The binder covered the N-terminal strands of thymidylate synthase from Flavobacteriaceae, along with part of a nearby helix. It was a nanobody (VHH) of 125 residues, numbered here sequentially along its chain. All structures were computed, and every statement about binding came from a prediction of the interface, not from a measurement.

Target sequence: MKKSYNTPYGLMECYENYLVFHLASDGVTGEASKEILSFAMKHYVNRKYVFIASRKFASPISPSAYKAINPKYMVGLAIVSESDAVKKEAYNEQGLFNGAFSYFKTIAEAEDWANTVVRKS

Starting nanobody: DVQLVESGGGLVQPGGSLRLSCAASGRTFSISWTGWFRQAPGKAREFVVAINRDGSTNDAVSLEGRFTISRDNAKNTVYLQINSLRPEDTAVYYCASTTSDDLGRLNKPSAYDYWGQGTLVTVSS

The predicted pose of the binder on its target:
Amino acid sequence: MKKSYNTPYGLMECYENYLVFHLASDGVTGEASKEILSFAMKHYVNRKYVFIASRKFASPISPSAYKAINPKYMVGLAIVSESDAVKKEAYNEQGLFNGAFSYFKTIAEAEDWANTVVRKS
Amino acid sequence: DVQLVESGGGLVQPGGSLRLSCAASGRTFSISWTGWFRQAPGKAREFVVAINRDGSTNDAVSLEGRFTISRDNAKNTVYLQINSLRPEDTAVYYCASTTSDDLGRLNKPSAYDYWGQGTLVTVSS
């Protein structure tokens, strides 16, 4: 059985070792990132997980969004998009996250990766 | 046609618990999601939680997990368990169903094809 949440920022689908967040807008401010992360933390209380962010559009993301991440529990971050612009932006931001980071074109690839990351962490 | 009938509402004290029921009849095999909404006086109808035929759920993130949905397929009935009741939970609670599988729209009343008449929950302060 699966659990999902409709949030102001998009749909959050929760699985055992990872979540998939389908972002409803192009950008994430530090305040929005904190709320999004609070939803994930409430679901994954004291458990390690990977955050998979599915983005359709490239947009500027402030460095403060990455500072809101607690890497003790959020051990991986995957960006999923078919857009090359999003890919380039994601890799420019890779150094801001203190855990496992990757980019994929499909959610299925990110899911496979997420299970490996949680197992090794 | 699908008919939905809510029951289980009433007067409860803060901190208490209540279980609401939604009995479905008619052409129920086509239902994909059954959900609960609530409407407090002077407010818009607010999404609470929904359950899929397969047992998967979708929750309003703002309600802090105090609301648990379950189903009994043999009885064509969906239940809403409300725990740690607060005065702000006072509302008319509505059961609704849809044939759609669009997870992103489950929190919107317009996504639902069939509605019950509602059951009143009053939490005294």
């Amino acid at each position: 059985m699966k659990k999902s949440y409709n949030t102001p920022y998009g749909l959050m689908e929760c699985y055992e070792n990872y979540l998939v967040f389908h972002l409803a807008s192009d950008g994430v401010t530090g305040e929005a990132s904190k709320e999004i992360l609070s939803f994930a933390m409430k679901h994954y209380v004291n458990r390690k997980y990977v955050f998979i962010a599915s983005r359709k559009f490239a947009s500027p993301i402030s460095p403060s969004a990455y500072k809101a991440i607690n890497p003790k529990y959020m051990v991986g971050l995957a960006i999923v998009s078919e857009s090359d612009a999003v890919k380039k932006e994601a890799y420019n931001e890779q150094g801001l996250f203190n855990g496992a980071f990757s980019y994929f074109k499909t959610i299925a690839e990110a899911e496979d990766w997420a299970n490996t990351v949680v197992r090794k962490s | 046609d699908v008919q939905l009938v809510e029951s289980g509402g009433g007067l409860v004290q803060p901190g208490g618990s209540l279980r609401l029921s939604c009995a479905a009849s008619g052409r129920t095999f086509s239902i994909s999601w059954t959900g609960w909404f609530r409407q407090a006086p002077g407010k818009a109808r607010e999404f609470v939680v929904a359950i899929n035929r397969d047992g998967s759920t979708n929750d309003a993130v703002s309600l802090e997990g105090r609301f648990t949905i379950s189903r009994d397929n043999a009885k064509n009935t969906v239940y809403l368990q409300i725990n740690s009741l607060r005065p702000e939970d006072t509302a008319v609670y509505y059961c609704a169903s849809t044939t759609s599988d669009d997870l992103g729209r489950l929190n919107k009343p317009s996504a639902y094809d069939y509605w019950g008449q509602g059951t009143l929950v009053t939490v005294s302060s």

In the starting model, CDR2 ran alongside target Lys2 to Asn6, pairing backbone to backbone as neighbouring β-strands do. Framework Val61 rested on target Tyr5, Thr7 and Phe39, and CDR3 reached target Asn6 and Leu11. Each mutant was built on the reference, the best design up to that point, and compared with it. All changes were made in the binder.

The first mutant was Thr57Lys/Asp59Ile, in CDR2. Thr57 had made backbone hydrogen bonds with target Lys2 and Ser4, while Asp59 paired with the Ser4 backbone, lay against Tyr5 and formed a salt bridge to Lys3. For this pair, predicted binding was much lower, and the starting design remained the reference. No reliable complex was obtained. Adding a positive charge and removing a negative one beside two target lysines may have been unfavourable, although neither change was tested alone.

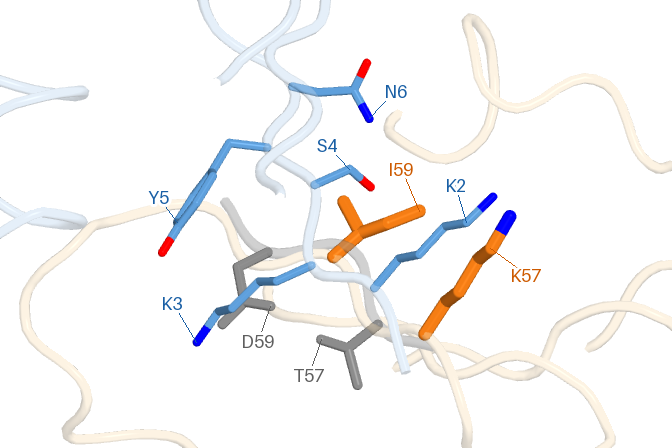
Thr57Lys/Asp59Ile laid onto the reference pose beside target Lys2 to Asn6, with old side chains in gray, new ones in orange and target residues in blue. Here and below, any dashes link polar atoms that lie close in one sampled model; the text follows the consensus of the predictions, so the two can differ.

Gly104Phe altered a CDR3 residue that had only grazed target Asn6 and Leu11. With this change, the complex was expected to be more stable, and the mutant became the reference. The new ring packed against target Leu11 and His22, although binder Ser56 lost its hydrogen bond to the target Lys2 backbone. The gain probably came from covering a partly nonpolar patch that glycine, having no side chain, left open.

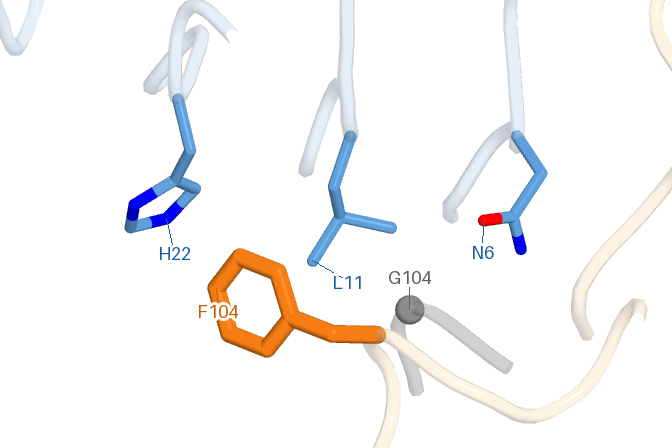
Gly104Phe with target Asn6, Leu11 and His22.

Leu103Phe/Phe104Leu exchanged two adjacent CDR3 side chains. Leu103 had lain on target Leu11 and Glu13, and Phe104 on Leu11 and His22. The computed verdict was greatly reduced binding, and the exchange was discarded. Each position kept its partners, and binder Val61 even gained packing and a backbone hydrogen bond with target Asn6, so the contacts did not explain the loss. Shape may have mattered more than overall hydrophobicity.

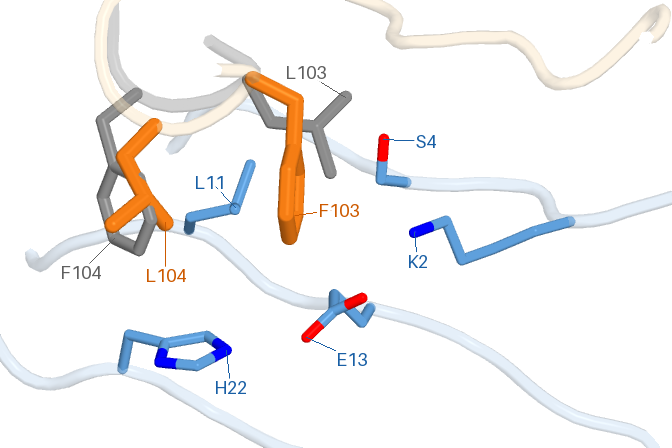
Leu103Phe/Phe104Leu with target Lys2, Ser4, Leu11, Glu13 and His22.

In Ser56Trp/Asn58Ser, both changes fell in CDR2, where Ser56 had touched target Lys2 and Asn58 had hydrogen-bonded to Ser4 and Asn6. The mutant was classed by prediction as strongly affinity-reducing and was not kept. It could not be placed on the target with any certainty. Serine may have been too short to replace the bonds of Asn58, but its effect could not be separated from that of the tryptophan.

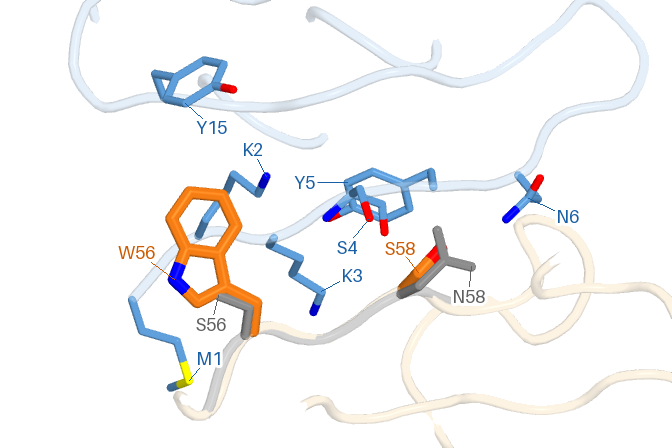
Ser56Trp/Asn58Ser laid onto the reference pose, with target Met1 to Asn6 and Tyr15.

Ser56Leu changed only the serine lying against target Lys2. With leucine in place, the modelled binder plausibly bound less well, and the reference stood. Leu56 spread over target Met1, Lys2 and Lys3, so broader contact was not enough. A branched aliphatic group may have gained little on this charged and probably mobile chain end.

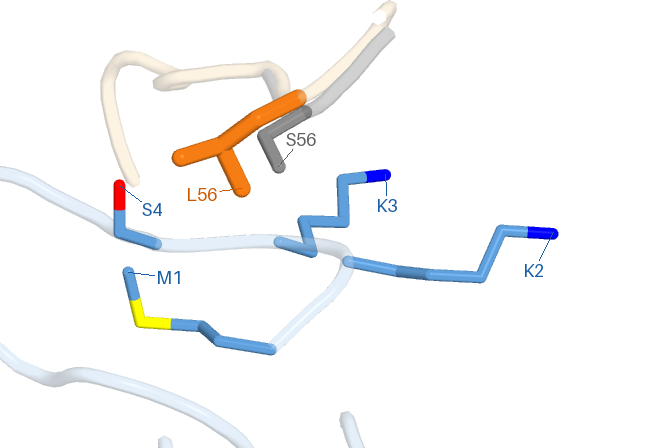
Ser56Leu with target Met1, Lys2, Lys3 and Ser4.

Asp59Glu/Leu103Lys combined changes in CDR2 and CDR3. Asp59 had formed the salt bridge to target Lys3, packed on Tyr5 and paired with the backbone of Ser4 and Asn6; Leu103 had rested on Leu11 and Glu13. Predicted binding was higher, and both changes were carried forward. Glu59 preserved the contacts of aspartate. Lys103 kept the packing of leucine and added a salt bridge to target Glu13, though it also approached the like charge of Lys2. Binder Val61 gained packing and a backbone bond with target Asn6, while Asn58 lost its bond to that residue. Lysine plausibly suited the site by offering both a nonpolar stem and a charged tip, but the credit belonged to the pair.

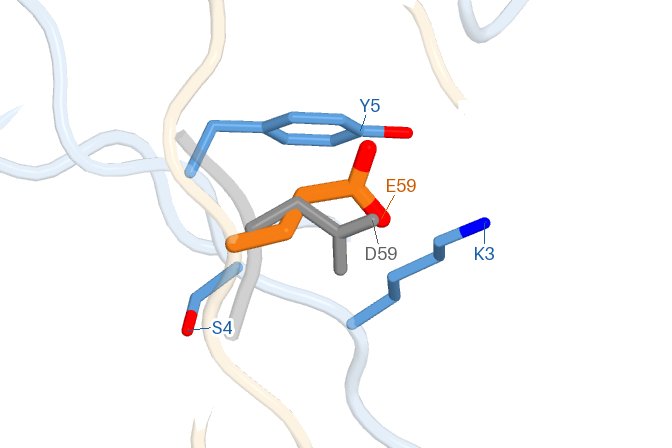
Asp59Glu with target Lys3, Ser4 and Tyr5.

Thr57Asn/Asn58Thr acted on the middle of the CDR2 strand, where Thr57 had paired with target Lys2 and Ser4, and Asn58 had hydrogen-bonded to Ser4. The complex was expected to be about as stable as before, and the reference was retained. Asn57 only brushed Ser4, whereas Thr58 packed on target Ser4 and Asn6 and bonded to their side chains and backbone. Binder Lys103 and Asn107 gained hydrogen bonds and Glu59 gained packing, but Ser56 lost its contact with target Lys2 and Val61 its contacts with Asn6. The gains and losses apparently cancelled.

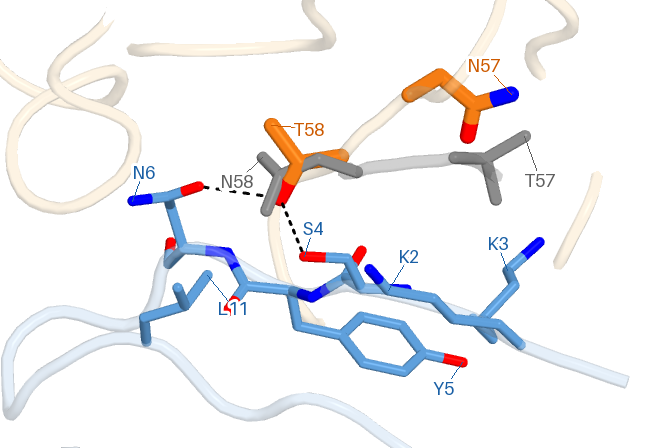
Thr57Asn/Asn58Thr with target Lys2 to Asn6 and Leu11.

Ser56Thr/Lys103Arg/Phe104Gly replaced the residues that had touched target Lys2, bridged to Glu13 and covered Leu11 and His22, respectively. The prediction was sharply reduced binding, and the mutant was set aside. No dependable binding mode emerged. Removal of the ring was a likely contributor, given the earlier result at position 104, but the starting design had docked with glycine there, so the other changes may also have mattered.

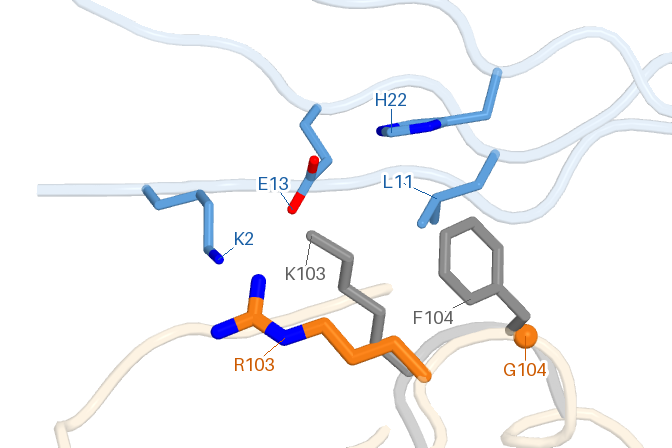
Lys103Arg and Phe104Gly laid onto the reference pose, with target Lys2, Leu11, Glu13 and His22.

Thr57Asp changed a residue whose hydrogen bonds to target Lys2 and Ser4 had all been made through its backbone. This mutant was computed to be strongly affinity-reducing and was dropped. It yielded no trustworthy complex, even though an acid near the target lysines might have seemed attractive. Threonine favours an extended strand and aspartate does not, which may have disturbed the pairing. The similarly shaped asparagine had been tolerated alongside Thr58, however, so charge or the neighbouring residue probably also played a part.

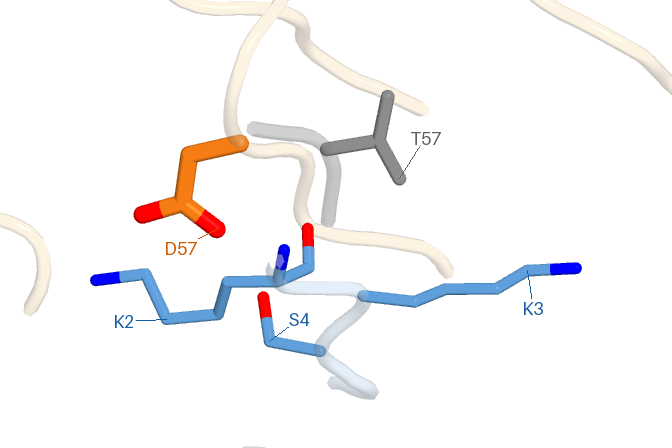
Thr57Asp laid onto the reference pose, with target Lys2, Lys3 and Ser4.

Phe104Ser substituted a small polar group for the ring on target Leu11 and His22. With serine in place, the binder was predicted to bind far worse, and Phe104 was kept. Ser104 made only glancing contact with target Asn6 and Leu11. Binder Glu59 and Val61 lost their backbone bonds to Asn6, while Asn58 and Lys103 gained bonds to it. This single change suggested that the ring both supplied packing and helped to hold the neighbouring strand pairing in place.

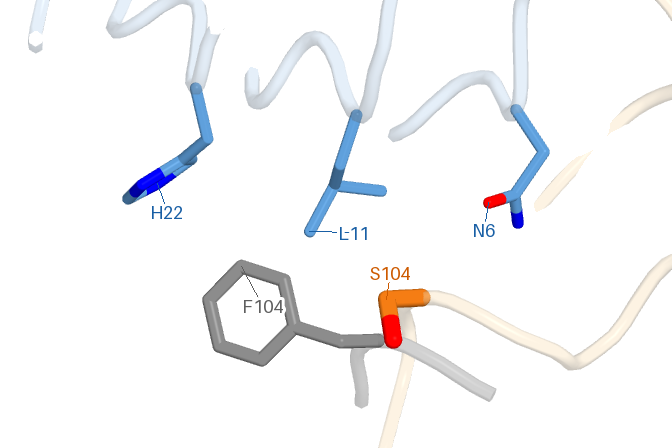
Phe104Ser with target Asn6, Leu11 and His22.

Ser56Thr/Asn58Arg/Phe104Tyr altered the contacts with target Lys2, with Ser4, and with Leu11 and His22, in that order. Modelled binding was much lower, and the reference did not change. The complex could not be modelled convincingly. A long, positive arginine may have fitted poorly against the lysine-bearing strand, or the tyrosine hydroxyl may have been unwelcome near Leu11, but no single cause was isolated.

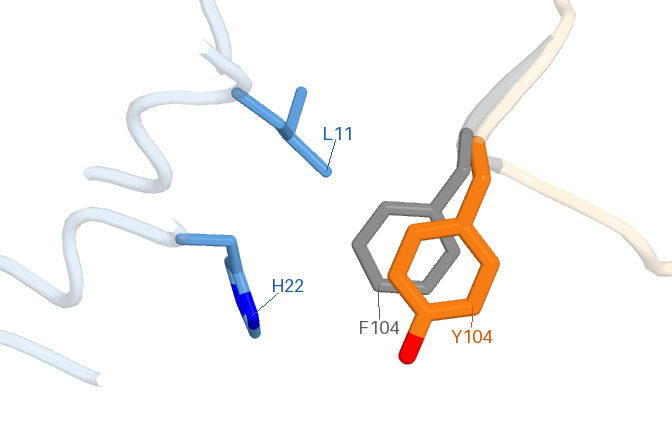
Phe104Tyr laid onto the reference pose, with target Leu11 and His22.

Asn107Ser shortened a CDR3 side chain that had packed against and hydrogen-bonded to target Asn6. The complex was expected to be roughly as stable as the reference, and the change was not adopted. Ser107 scarcely reached Asn6, which implied that the original bond had contributed little, as is common when water can replace a polar partner.

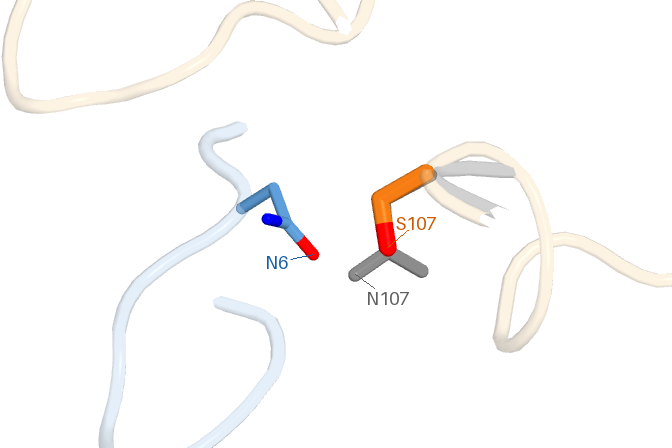
Asn107Ser with target Asn6.

Ser56Trp/Glu59His/Asn107Tyr introduced three aromatic side chains. Ser56 had touched target Lys2; Glu59 had bridged to Lys3, packed on Tyr5 and paired with Ser4 and Asn6; and Asn107 had bonded to Asn6. The computed verdict was improved binding, and this mutant became the reference. Trp56 extended across target Lys2, Lys3, Ser4, Glu13 and Tyr15. His59 gave up the salt bridge but packed on Lys3 and Tyr5 and kept the backbone pairing, while Tyr107 lay against Asn6. Binder Lys103 was no longer close to the charge of target Lys2. The broad indole ring may have helped by reaching beyond the chain end, which leucine had not done. Its share remained uncertain, since tryptophan had also been present in the poorly ranked mutant with Asn58Ser.

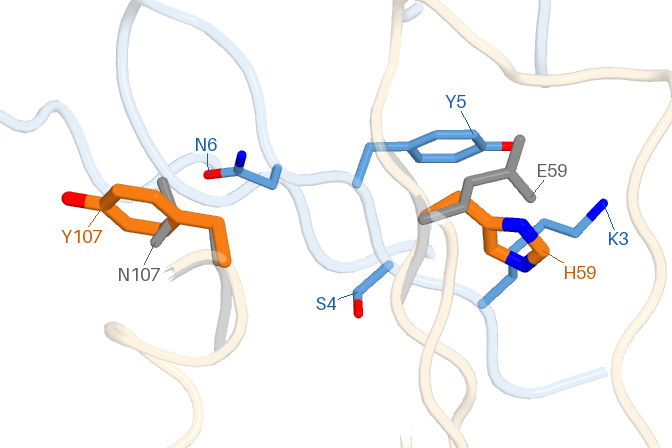
Glu59His and Asn107Tyr with target Lys3, Ser4, Tyr5 and Asn6.

In Gly55Met/Asn58Asp/Tyr107Phe, the original residues had respectively grazed target Lys2, hydrogen-bonded to Ser4 and packed on Asn6. The predicted class was affinity-reducing, and none of the changes was kept. Met55 still hardly touched Lys2, and Phe107 stayed on Asn6. Asp58 packed on Ser4 and bonded to both Ser4 and Asn6, and binder Trp56 gained a bond to Ser4. The contacts therefore did not account for the decline, which might have reflected loss of a flexible glycine or partial burial of a charge.

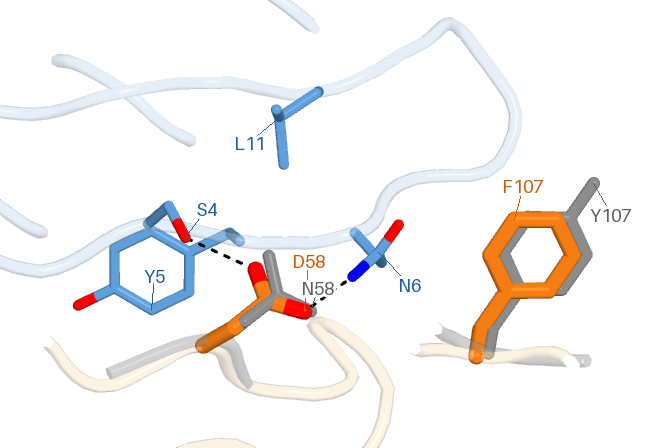
Asn58Asp and Tyr107Phe with target Ser4, Tyr5, Asn6 and Leu11.

Trp56Ala/Phe104Arg/Tyr107Asp removed the rings that had covered target Lys2 to Ser4, Glu13 and Tyr15; Leu11 and His22; and Asn6, respectively. With these changes, the modelled binder plausibly bound worse, and the reference was retained. Ala56 kept only a faint contact with Lys2, and Asp107 still lay on Asn6. Arg104 packed on Leu11 and His22 and hydrogen-bonded to the latter, but brought its charge close to target Lys56. Binder Lys103 lost its packing on target Glu13 and gained a backbone bond to Asn6. Reduced aromatic coverage and charge repulsion were both possible causes.

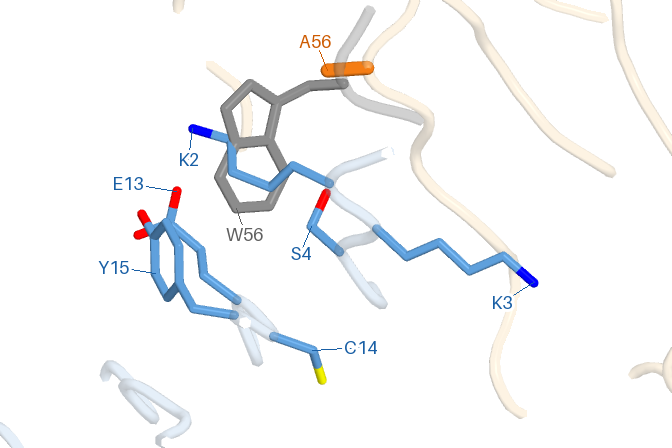
Trp56Ala with target Lys2, Lys3, Ser4, Glu13, Cys14 and Tyr15.

The best design overall differed from the start by Ser56Trp/Asp59His/Leu103Lys/Gly104Phe/Asn107Tyr. It was predicted to bind far better than the starting nanobody, and its interface was modelled with confidence.

Final nanobody: DVQLVESGGGLVQPGGSLRLSCAASGRTFSISWTGWFRQAPGKAREFVVAINRDGWTNHAVSLEGRFTISRDNAKNTVYLQINSLRPEDTAVYYCASTTSDDKFRLYKPSAYDYWGQGTLVTVSS

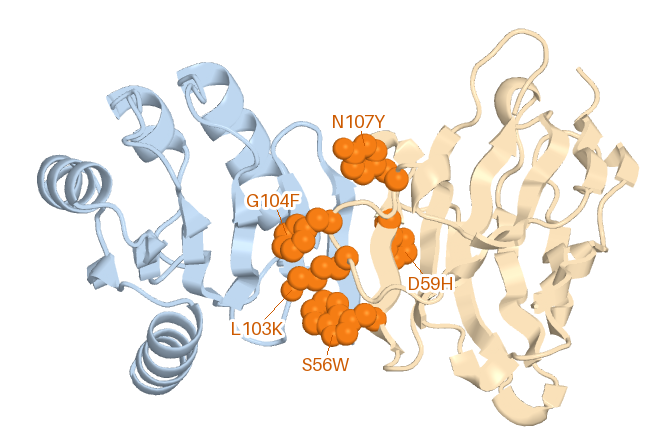
The whole final complex, with the target in pale blue, the binder in pale orange and side chains that differ from the start as orange spheres.

Taken together, the predictions favoured a binder that paired its backbone with target Lys2, Ser4 and Asn6 through positions 57, 59 and 61. Threonine suited position 57, and position 58 accommodated a small, neutral hydrogen-bonding residue, either asparagine or, alongside Asn57, threonine. Position 59 accepted an acid or histidine against target Lys3 and Tyr5, so its salt bridge appeared dispensable. Framework Val61, on target Tyr5, Thr7 and Phe39, and Glu64, on Tyr5, supported the interface but were never varied.

The clearest side-chain preference was for phenylalanine at position 104, over target Leu11 and His22. Lysine at 103, bridging to target Glu13, and tryptophan at 56, reaching Glu13 and Tyr15, were favoured in combination with other changes, while position 107 appeared tolerant. The predictions argued against a small residue at 104, aspartate at 57 and leucine at 56, and less firmly against added positive charge at 57, 58 or 104, near the target lysines. Additional contacts alone were not a reliable sign of better predicted binding.